Mutations in a nanobody designed against a YbaK domain protein

Target, a YbaK/aminoacyl-tRNA synthetase-associated domain-containing protein from Bacillota: MNKTEIYQYLTENNIWYEITKHEAVYNMEELKAVELPYPEWDAKNLFVRDDKKRNYYLITVKGEKRVDLKEFRKQNGLRNLSFASEADLMEYMRLTPGAVSPLGLLNDPEHQVQFYLDAELAGNKIGVHPNDNTATVWMETDDLIKLIQNNGNEVHVVNI

Starting binder, a 123-residue nanobody (VHH): QVQLVESGGGLVQAGGSLRLSCTASGRTSDISVMAWFRQAPGKERDRVSAIILFLNATWYHDSVKGRFTISRDNAKNTVYLQMNSLKPEDTAVYYCAAKLPFRPNGVPREYYWGQGTQVTVSS

Co-folded model of the target and the binder:
């Protein structure tokens, strides 16, 4: 799904969303320069893999949070983790760097990427890219969880 | 519409325990999240705990983690907040809140609020 297909999908599912258009951004620091309607709910997304390159995870937290991958993997009973490659990102989610988003899990036809969401975001808004780093989509976190569950991906809402 | 009624507040000594209850009525099958907020005098209303009903996932603010436990009883449409090891800084009005599924006309979902229950922790 590209940006337009994401908007159409959200509309068809009767999901509230709001769009902030901006120049292409590649990290949270560049996004801070953009005037955002809900800056505290902008999310950071980490695409990681285990040391066997067999399991892939998308970790989503509030943008100002730092994620300690060693603690994360211990708390969740996982193997050692490292960032997945740009080739992995294209293979599993059809995304380029800078556009990493939980909405990219809708492009995972085999449901291989597991979604880990920080429980702090539950019951709140979330800002994520619509698979395109020239916009931020604001939606209800709980609707995002349901979309990803309905796509067939394994979803974990835990403290991160 | 959903209505939320809190109970279980009161006066307790520091180190004590209280259990708050929140009973939901109305269109309760559509609730996605129930949460406890608290508001001390002169402060903003802050979320202290939440439960995502369809996942049974829970969240706690760092200030209450390890001391407070959120749980639910689906048969009674009731969510509880067990508050242990209470401190004077836990003194606040505690509000139950529920996140409803859909609001038409493209607006974000809003919390529905109970009327609140006073918790006072004496030193």
């Amino acid at each position: 799904m590209n940006k337009t297909e994401i908007y159409q999908y959200l509309t068809e599912n009767n999901i509230w969303y709001e769009i902030t258009k901006h120049e292409a951004v590649y990290n949270m620091e560049e996004l801070k320069a953009v005037e955002l309607p809900y800056p505290e709910w902008d999310a950071k997304n980490l695409f990681v893999r285990d040391d066997k390159k067999r399991n892939y995870y998308l970790i989503t937290v509030k943008g100002e949070k730092r994620v300690d991958l060693k603690e994360f993997r211990k708390q969740n009973g996982l193997r050692n983790l490292s960032f997945a490659s740009e080739a992995d990102l294209m293979e599993y989610m059809r995304l380029t760097p800078g556009a990493v988003s939980p909405l990219g899990l809708l492009n995972d036809p085999e449901h291989q990427v597991q979604f880990y969401l920080d429980a702090e975001l539950a019951g709140n808004k979330i800002g994520v890219h619509p698979n395109d780093n020239t916009a931020t989509v604001w939606m209800e976190t709980d609707d995002l969880i349901k979309l990803i569950q309905n796509n067939g991906n394994e979803v974990h809402v835990v403290n991160i | 519409q959903v209505q939320l009624v809190e109970s279980g507040g009161g006066l307790v000594q520091a180190g004590g325990s209280l259990r708050l209850s929140c009973t939901a009525s109305g269109r309760t099958s559509d609730i996605s999240v129930m949460a406890w907020f608290r508001q001390a005098p002169g402060k903003e209303r802050d979320r202290v705990s939440a439960i995502i009903l369809f996942l049974n996932a829970t969240w706690y603010h760092d200030s209450v983690k390890g001391r407070f436990t959120i749980s639910r009883d689906n048969a009674k449409n009731t969510v509880y907040l067990q508050m242990n090891s209470l401190k004077p800084e836990d003194t606040a009005v505690y509000y139950c809140a529920a996140k409803l599924p859909f609001r038409p006309n493209g607006v974000p979902r809003e919390y529905y609020w109970g009327q609140g229950t006073q918790v006072t922790v004496s030193s």

The target site includes a loop at N14–W16, the segment A119–N124, an acidic patch of E140, D142 and D143 beside I145, and the strand V155–V157. Initially, the binder's CDR2 lays hydrophobic side chains against target A119, E120, A122, I145 and V157, while CDR3 reaches target N14, W16, G123 and the acidic patch. S32 in CDR1 and R47 in the framework add hydrogen bonds. Numbering is sequential along each chain and follows no antibody scheme. All structures and outcomes here are model predictions rather than experimental results.

(1) Following L55Q in CDR2 and V107Q in CDR3, the complex shows greatly improved predicted binding over the starting design. L55 rests against target V157, whereas Q55 hydrogen-bonds to the backbone of target V155 and V157 and packs against H156. Binder position 107 only grazes target W16 before and after. An amide that satisfies exposed strand backbone is the likelier source of the gain, although neither mutation is tested alone. This variant becomes the current lead.

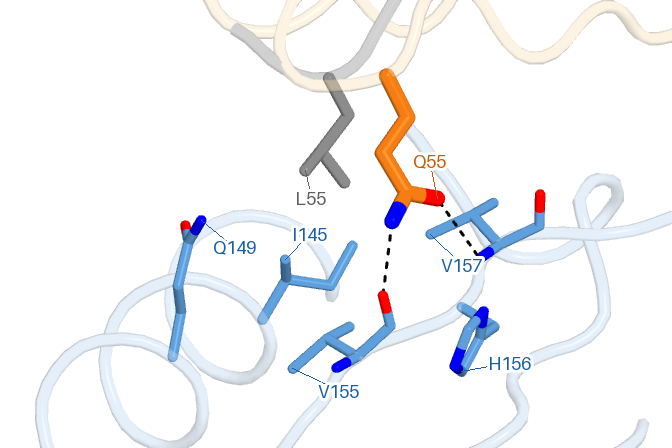
L55Q beside target V155, H156 and V157, with the old side chain gray, the new one orange and target residues blue. These views use one predicted model apiece and draw its polar contacts as dashes; the text counts only contacts that most of the models share.

(2) Against the current lead, the variant with V33I in CDR1 and Y111M in CDR3 loses on predicted affinity. I33 keeps the packing of V33 against target A122 and G123. Y111, however, hydrogen-bonds to the backbone of target G123, and M111 makes no lasting contact. Loss of that bond plausibly explains the decline, and neither mutation is kept.

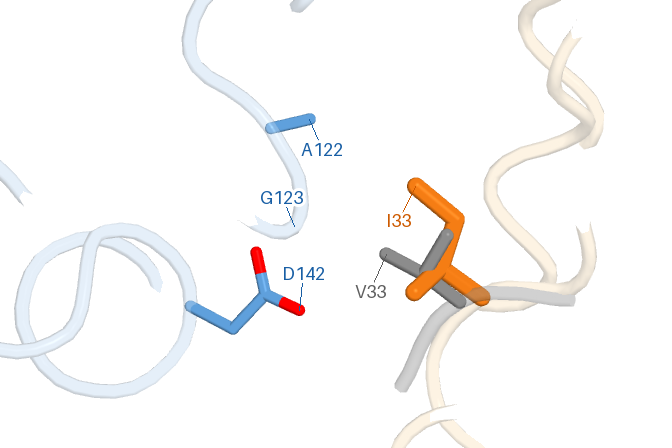
V33I with target A122, G123 and D142.

(3) G106T, when placed in CDR3 of the current lead, leaves predicted binding about where it was. Glycine lightly brushes target N14 and W16, and threonine brushes only W16. Packing around binder F54 shifts, but the added side chain appears to find little to engage. The lead retains G106.

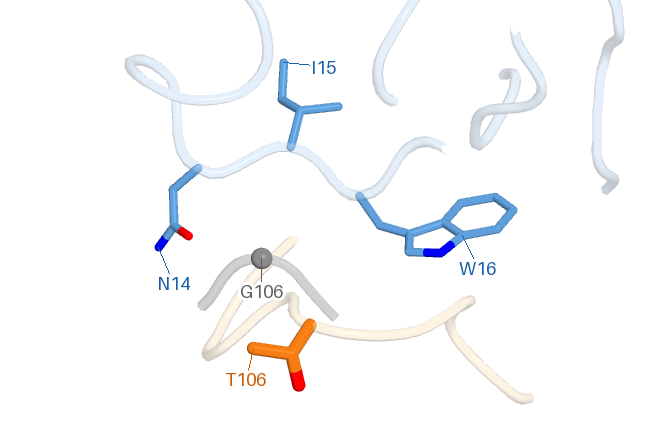
G106T with target N14, I15 and W16.

(4) Once N105Q is introduced in CDR3, the modelled interaction weakens. Both amides pack against target N14, and the longer glutamine adds a hydrogen bond to it. Elsewhere, binder F54 exchanges target V155 and V157 for D142, and binder V33 leaves target A122. The local contacts do not explain the loss, though these wider shifts may contribute. N105 stays.

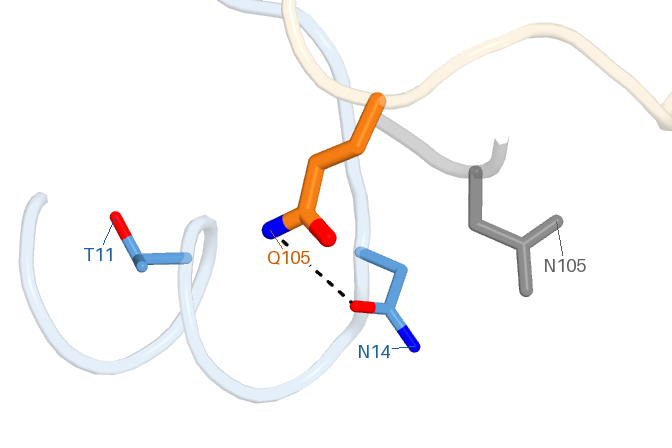
N105Q with target T11 and N14.

(5) W59D in CDR2 is flagged for a large predicted loss of affinity. D59 still touches target A119 and E120, but it replaces a broad aromatic ring with a small carboxylate close to that of E120. Charge repulsion and reduced burial probably both matter. Binder F54 also loses its packing against target I145, and the mutation is discarded.

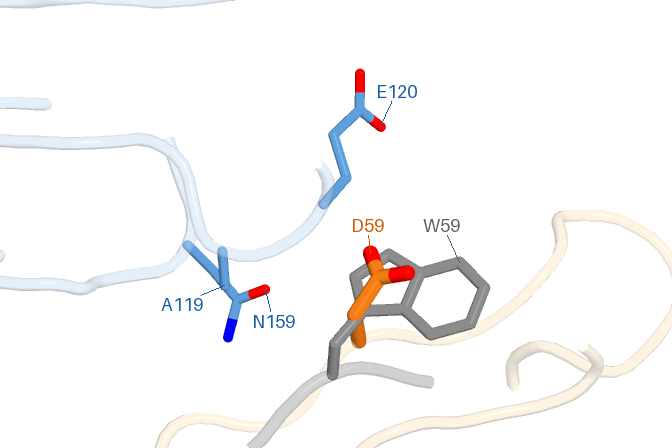
W59D with target A119, E120 and N159.

(6) With V33L in CDR1 and F54L in CDR2, the binder is predicted to underperform the current lead. F54 spans target I145, Q149, V155 and V157, while the smaller L54 holds no steady contact. L33 keeps target A122 but loses G123. Binder Q55 also loses its hydrogen bonds to the target strand, suggesting that the adjacent ring helps position it. The lead is unchanged.

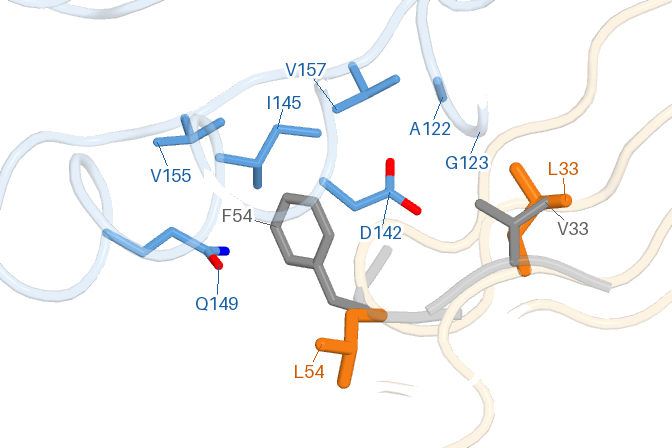
V33L and F54L with target A122, G123, I145, Q149, V155 and V157.

(7) Following F54Y and A57V, both in CDR2, the complex shows improved predicted binding. Y54 retains packing against target I145 and trades the other phenylalanine contacts for packing and a hydrogen bond with target D142. A57 rests on target V157, whereas V57 only skims it. Binder R47 and N105 gain hydrogen bonds to the backbone of target A119 and N14, respectively, as binder V33 loses its packing. A hydroxyl-bearing ring seems suited to this boundary between hydrophobic and acidic surface, though its contribution is not isolated. Both mutations enter the current lead.

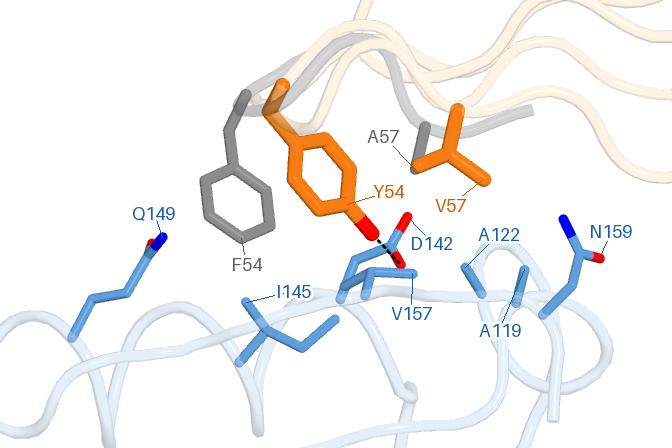
F54Y and A57V with target A119, D142, I145, V157 and N159.

(8) Against the current lead, the CDR3 variant carrying G106I and R109S loses on computed affinity. S109 keeps the main-chain hydrogen bond to target E140 but lacks the arginine's packing there and its salt bridge to target D143. I106 packs against target N14 and W16, while the backbone hydrogen bonds from binder positions 105 and 106 to target N14 disappear. Either set of losses could be responsible, and neither mutation is retained.

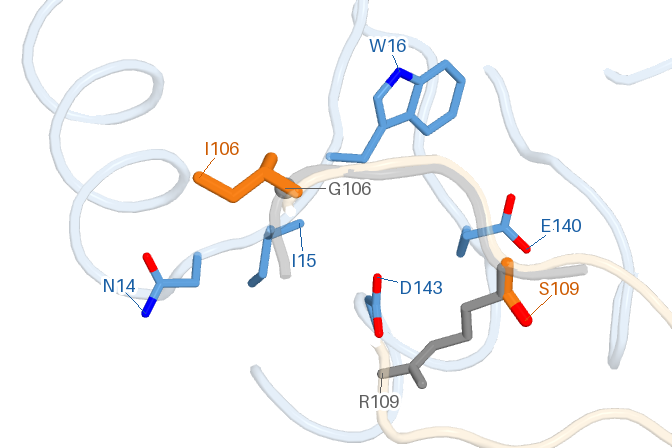
G106I and R109S with target N14, W16, E140 and D143.

(9) P101S, when placed in CDR3 of the current lead, favorably shifts predicted binding. Neither proline nor serine makes a persistent target contact, so the contacts do not explain the gain. Removing the proline ring may let the loop settle more easily, but this is conjecture. The variant becomes the current lead.

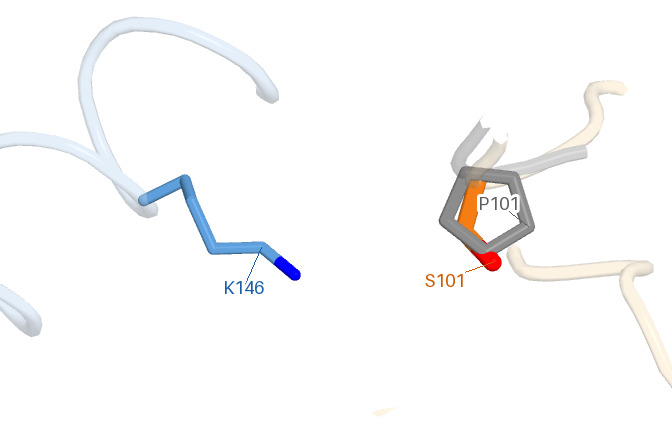
P101S with target K146.

(10) Once W59L in CDR2 and N105Y in CDR3 are introduced, the predicted interaction weakens sharply. In the lead, W59 covers target A119 and E120, and N105 shares a backbone hydrogen bond with target N14. The variant cannot be placed reliably on the target, so its contacts are unknown. A need for the large ring at binder position 59 would agree with W59D, but N105Y may also contribute. Both are dropped.

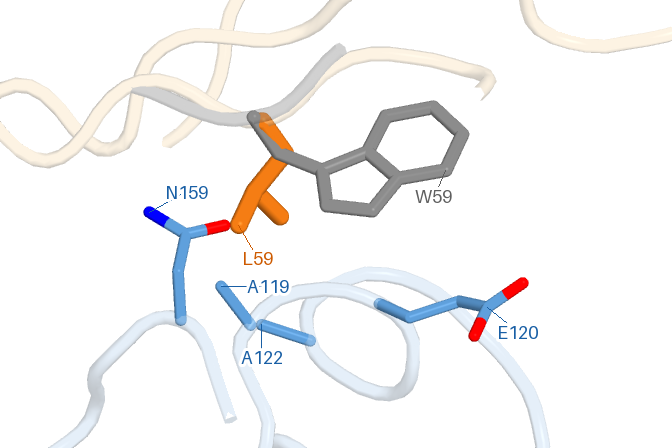
W59L, laid onto the earlier design's pose, with target A119, E120, A122 and N159.

(11) The pairing of V33R in CDR1 with P104Y in CDR3 is flagged for a large predicted affinity loss. V33 sits at the margin of target G123 and D142, and P104 lies against target N14 and I15. No dependable binding geometry emerges for the variant. The larger side chains may be hard to accommodate, despite the acidic surface near the new arginine. The lead stands.

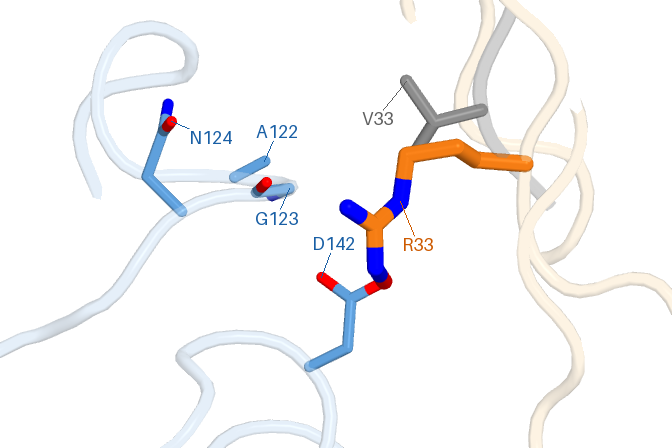
V33R with target A122, G123, N124 and D142.

(12) With T58F in CDR2 and R109G in CDR3, the binder is expected to underperform the current lead. Both positions keep their main-chain hydrogen bonds, to target N159 and E140 respectively. Glycine gives up the packing against target E140 and the salt bridge to D143, which binder R103 takes over. Binder P104 and N105 also lose contacts with the target loop around N14. As with R109S, the result points to a role for the arginine side chain, and neither mutation is kept.

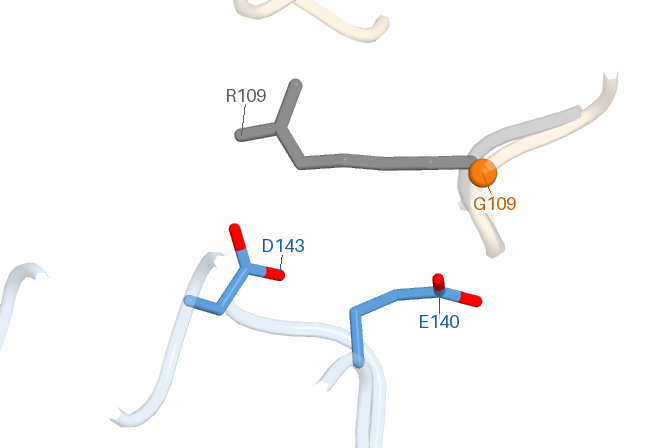
R109G with target E140 and D143.

(13) Following Q55R in CDR2 and Q107G in CDR3, the complex shows severely impaired predicted binding. R55 loses the glutamine's hydrogen bonds to target V155 and V157 and finds no stable replacement, and binder Y54 parts from target D142. Binder position 107 remains at the fringe of target W16. This supports, without isolating, a need for an amide matched to the target strand. The variant is set aside.

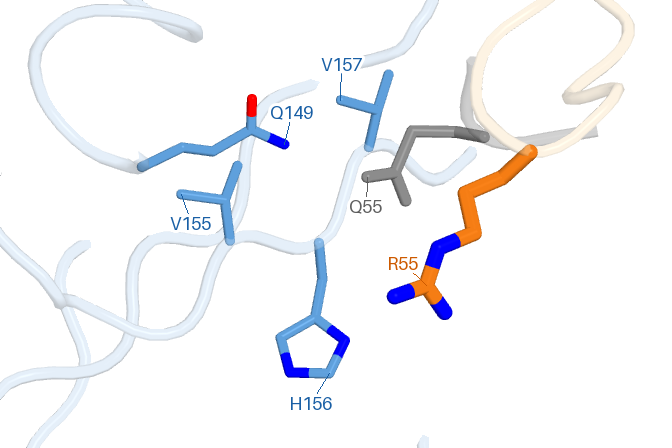
Q55R with target Q149, V155, H156 and V157.

(14) Against the current lead, the variant with V33K in CDR1 and R109Y in CDR3 loses heavily on predicted affinity. Its position on the target is too uncertain to assign contacts. Tyrosine cannot reproduce the salt bridge from R109 to target D143, and lysine puts a long, charged side chain where valine only grazes target G123 and D142. Either could be disruptive, and neither is adopted.

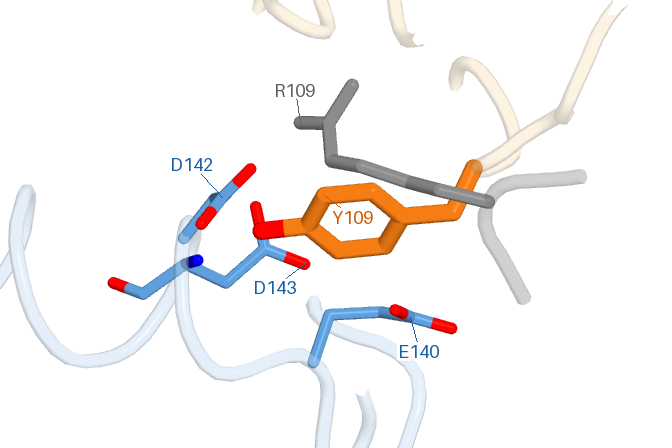
R109Y, laid onto the earlier design's pose, with target E140, D142 and D143.

(15) K99R and G106Y, when placed in CDR3 of the current lead, shift predicted binding very unfavorably. R99 preserves the lysine's contacts with target G123 and its salt bridge to target E140. Y106 packs against target N14, but the backbone hydrogen bonds of binder positions 105 and 106 are lost, along with the packing of binder P104. The resemblance to G106I suggests that a large residue here displaces the loop, although a cost from K99R is not excluded. The lead is retained.

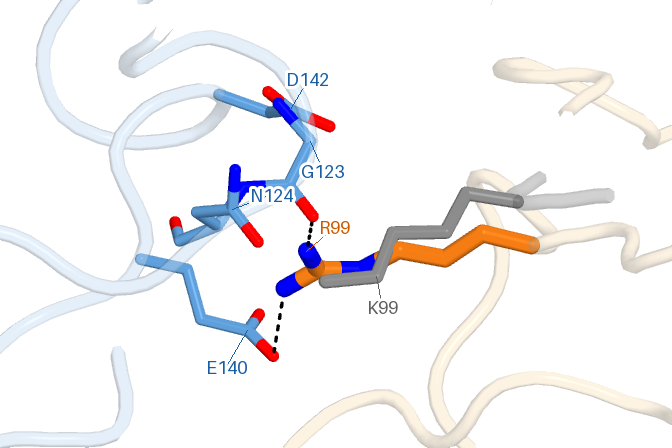
K99R with target G123, N124, E140 and D142.

(16) Once Y54F in CDR2 and P108D in CDR3 are introduced, the modelled interaction weakens greatly. F54 still packs against target D142 and I145 but loses the hydrogen bond to D142, and binder Q55 loses its bond to target V157. D108 keeps the proline's contact with target W16 and gains a salt bridge to target K125, yet sits near the like charge of target E140. Repulsion and lost hydrogen bonds probably outweigh the new pairing. Neither mutation is carried forward.

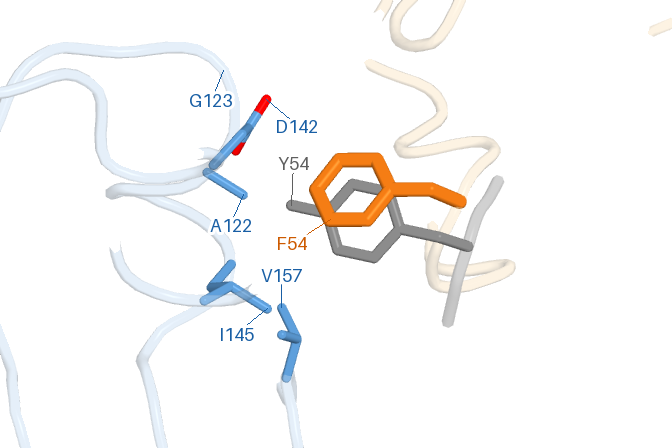
Y54F with target D142, I145 and V157.

The best design overall is variant 9, which carries F54Y, L55Q, A57V, P101S and V107Q. It is predicted to bind far better than the starting design, and its interface is modelled with confidence.

Final sequence: QVQLVESGGGLVQAGGSLRLSCTASGRTSDISVMAWFRQAPGKERDRVSAIILYQNVTWYHDSVKGRFTISRDNAKNTVYLQMNSLKPEDTAVYYCAAKLSFRPNGQPREYYWGQGTQVTVSS

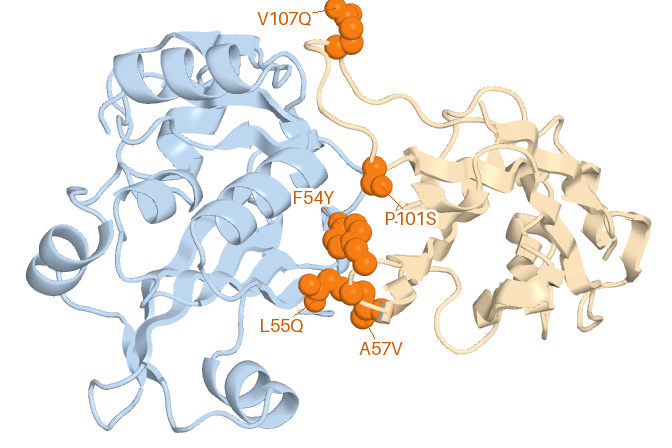
The whole final complex, with the target pale blue, the binder pale orange and side chains that differ from the start as orange spheres.

The predictions favor a binder that hydrogen-bonds to this target's exposed backbone and complements its acidic patch. In CDR2, this means glutamine at 55 for the target V155–V157 strand, tyrosine at 54 for target D142 and I145, and tryptophan at 59 over target A119 and E120. Framework R47 bonds to the backbone of that same target segment. In CDR3, K99 and R109 pair with target E140 and D143, Y111 bonds to target G123, and P104, N105, G106 and P108 follow the target N14–W16 loop. Serine is preferred to proline at binder position 101, despite making no steady contact.

The predictions disfavor acidic side chains near target E120 or E140 and, on the binder, loss of the rings at 54 and 59, replacement of Q55, N105 or R109, enlargement of V33, and large residues at 106. Most of these preferences are inferred from paired mutations. An added hydrogen bond or salt bridge does not by itself ensure better predicted binding, particularly when existing contacts shift.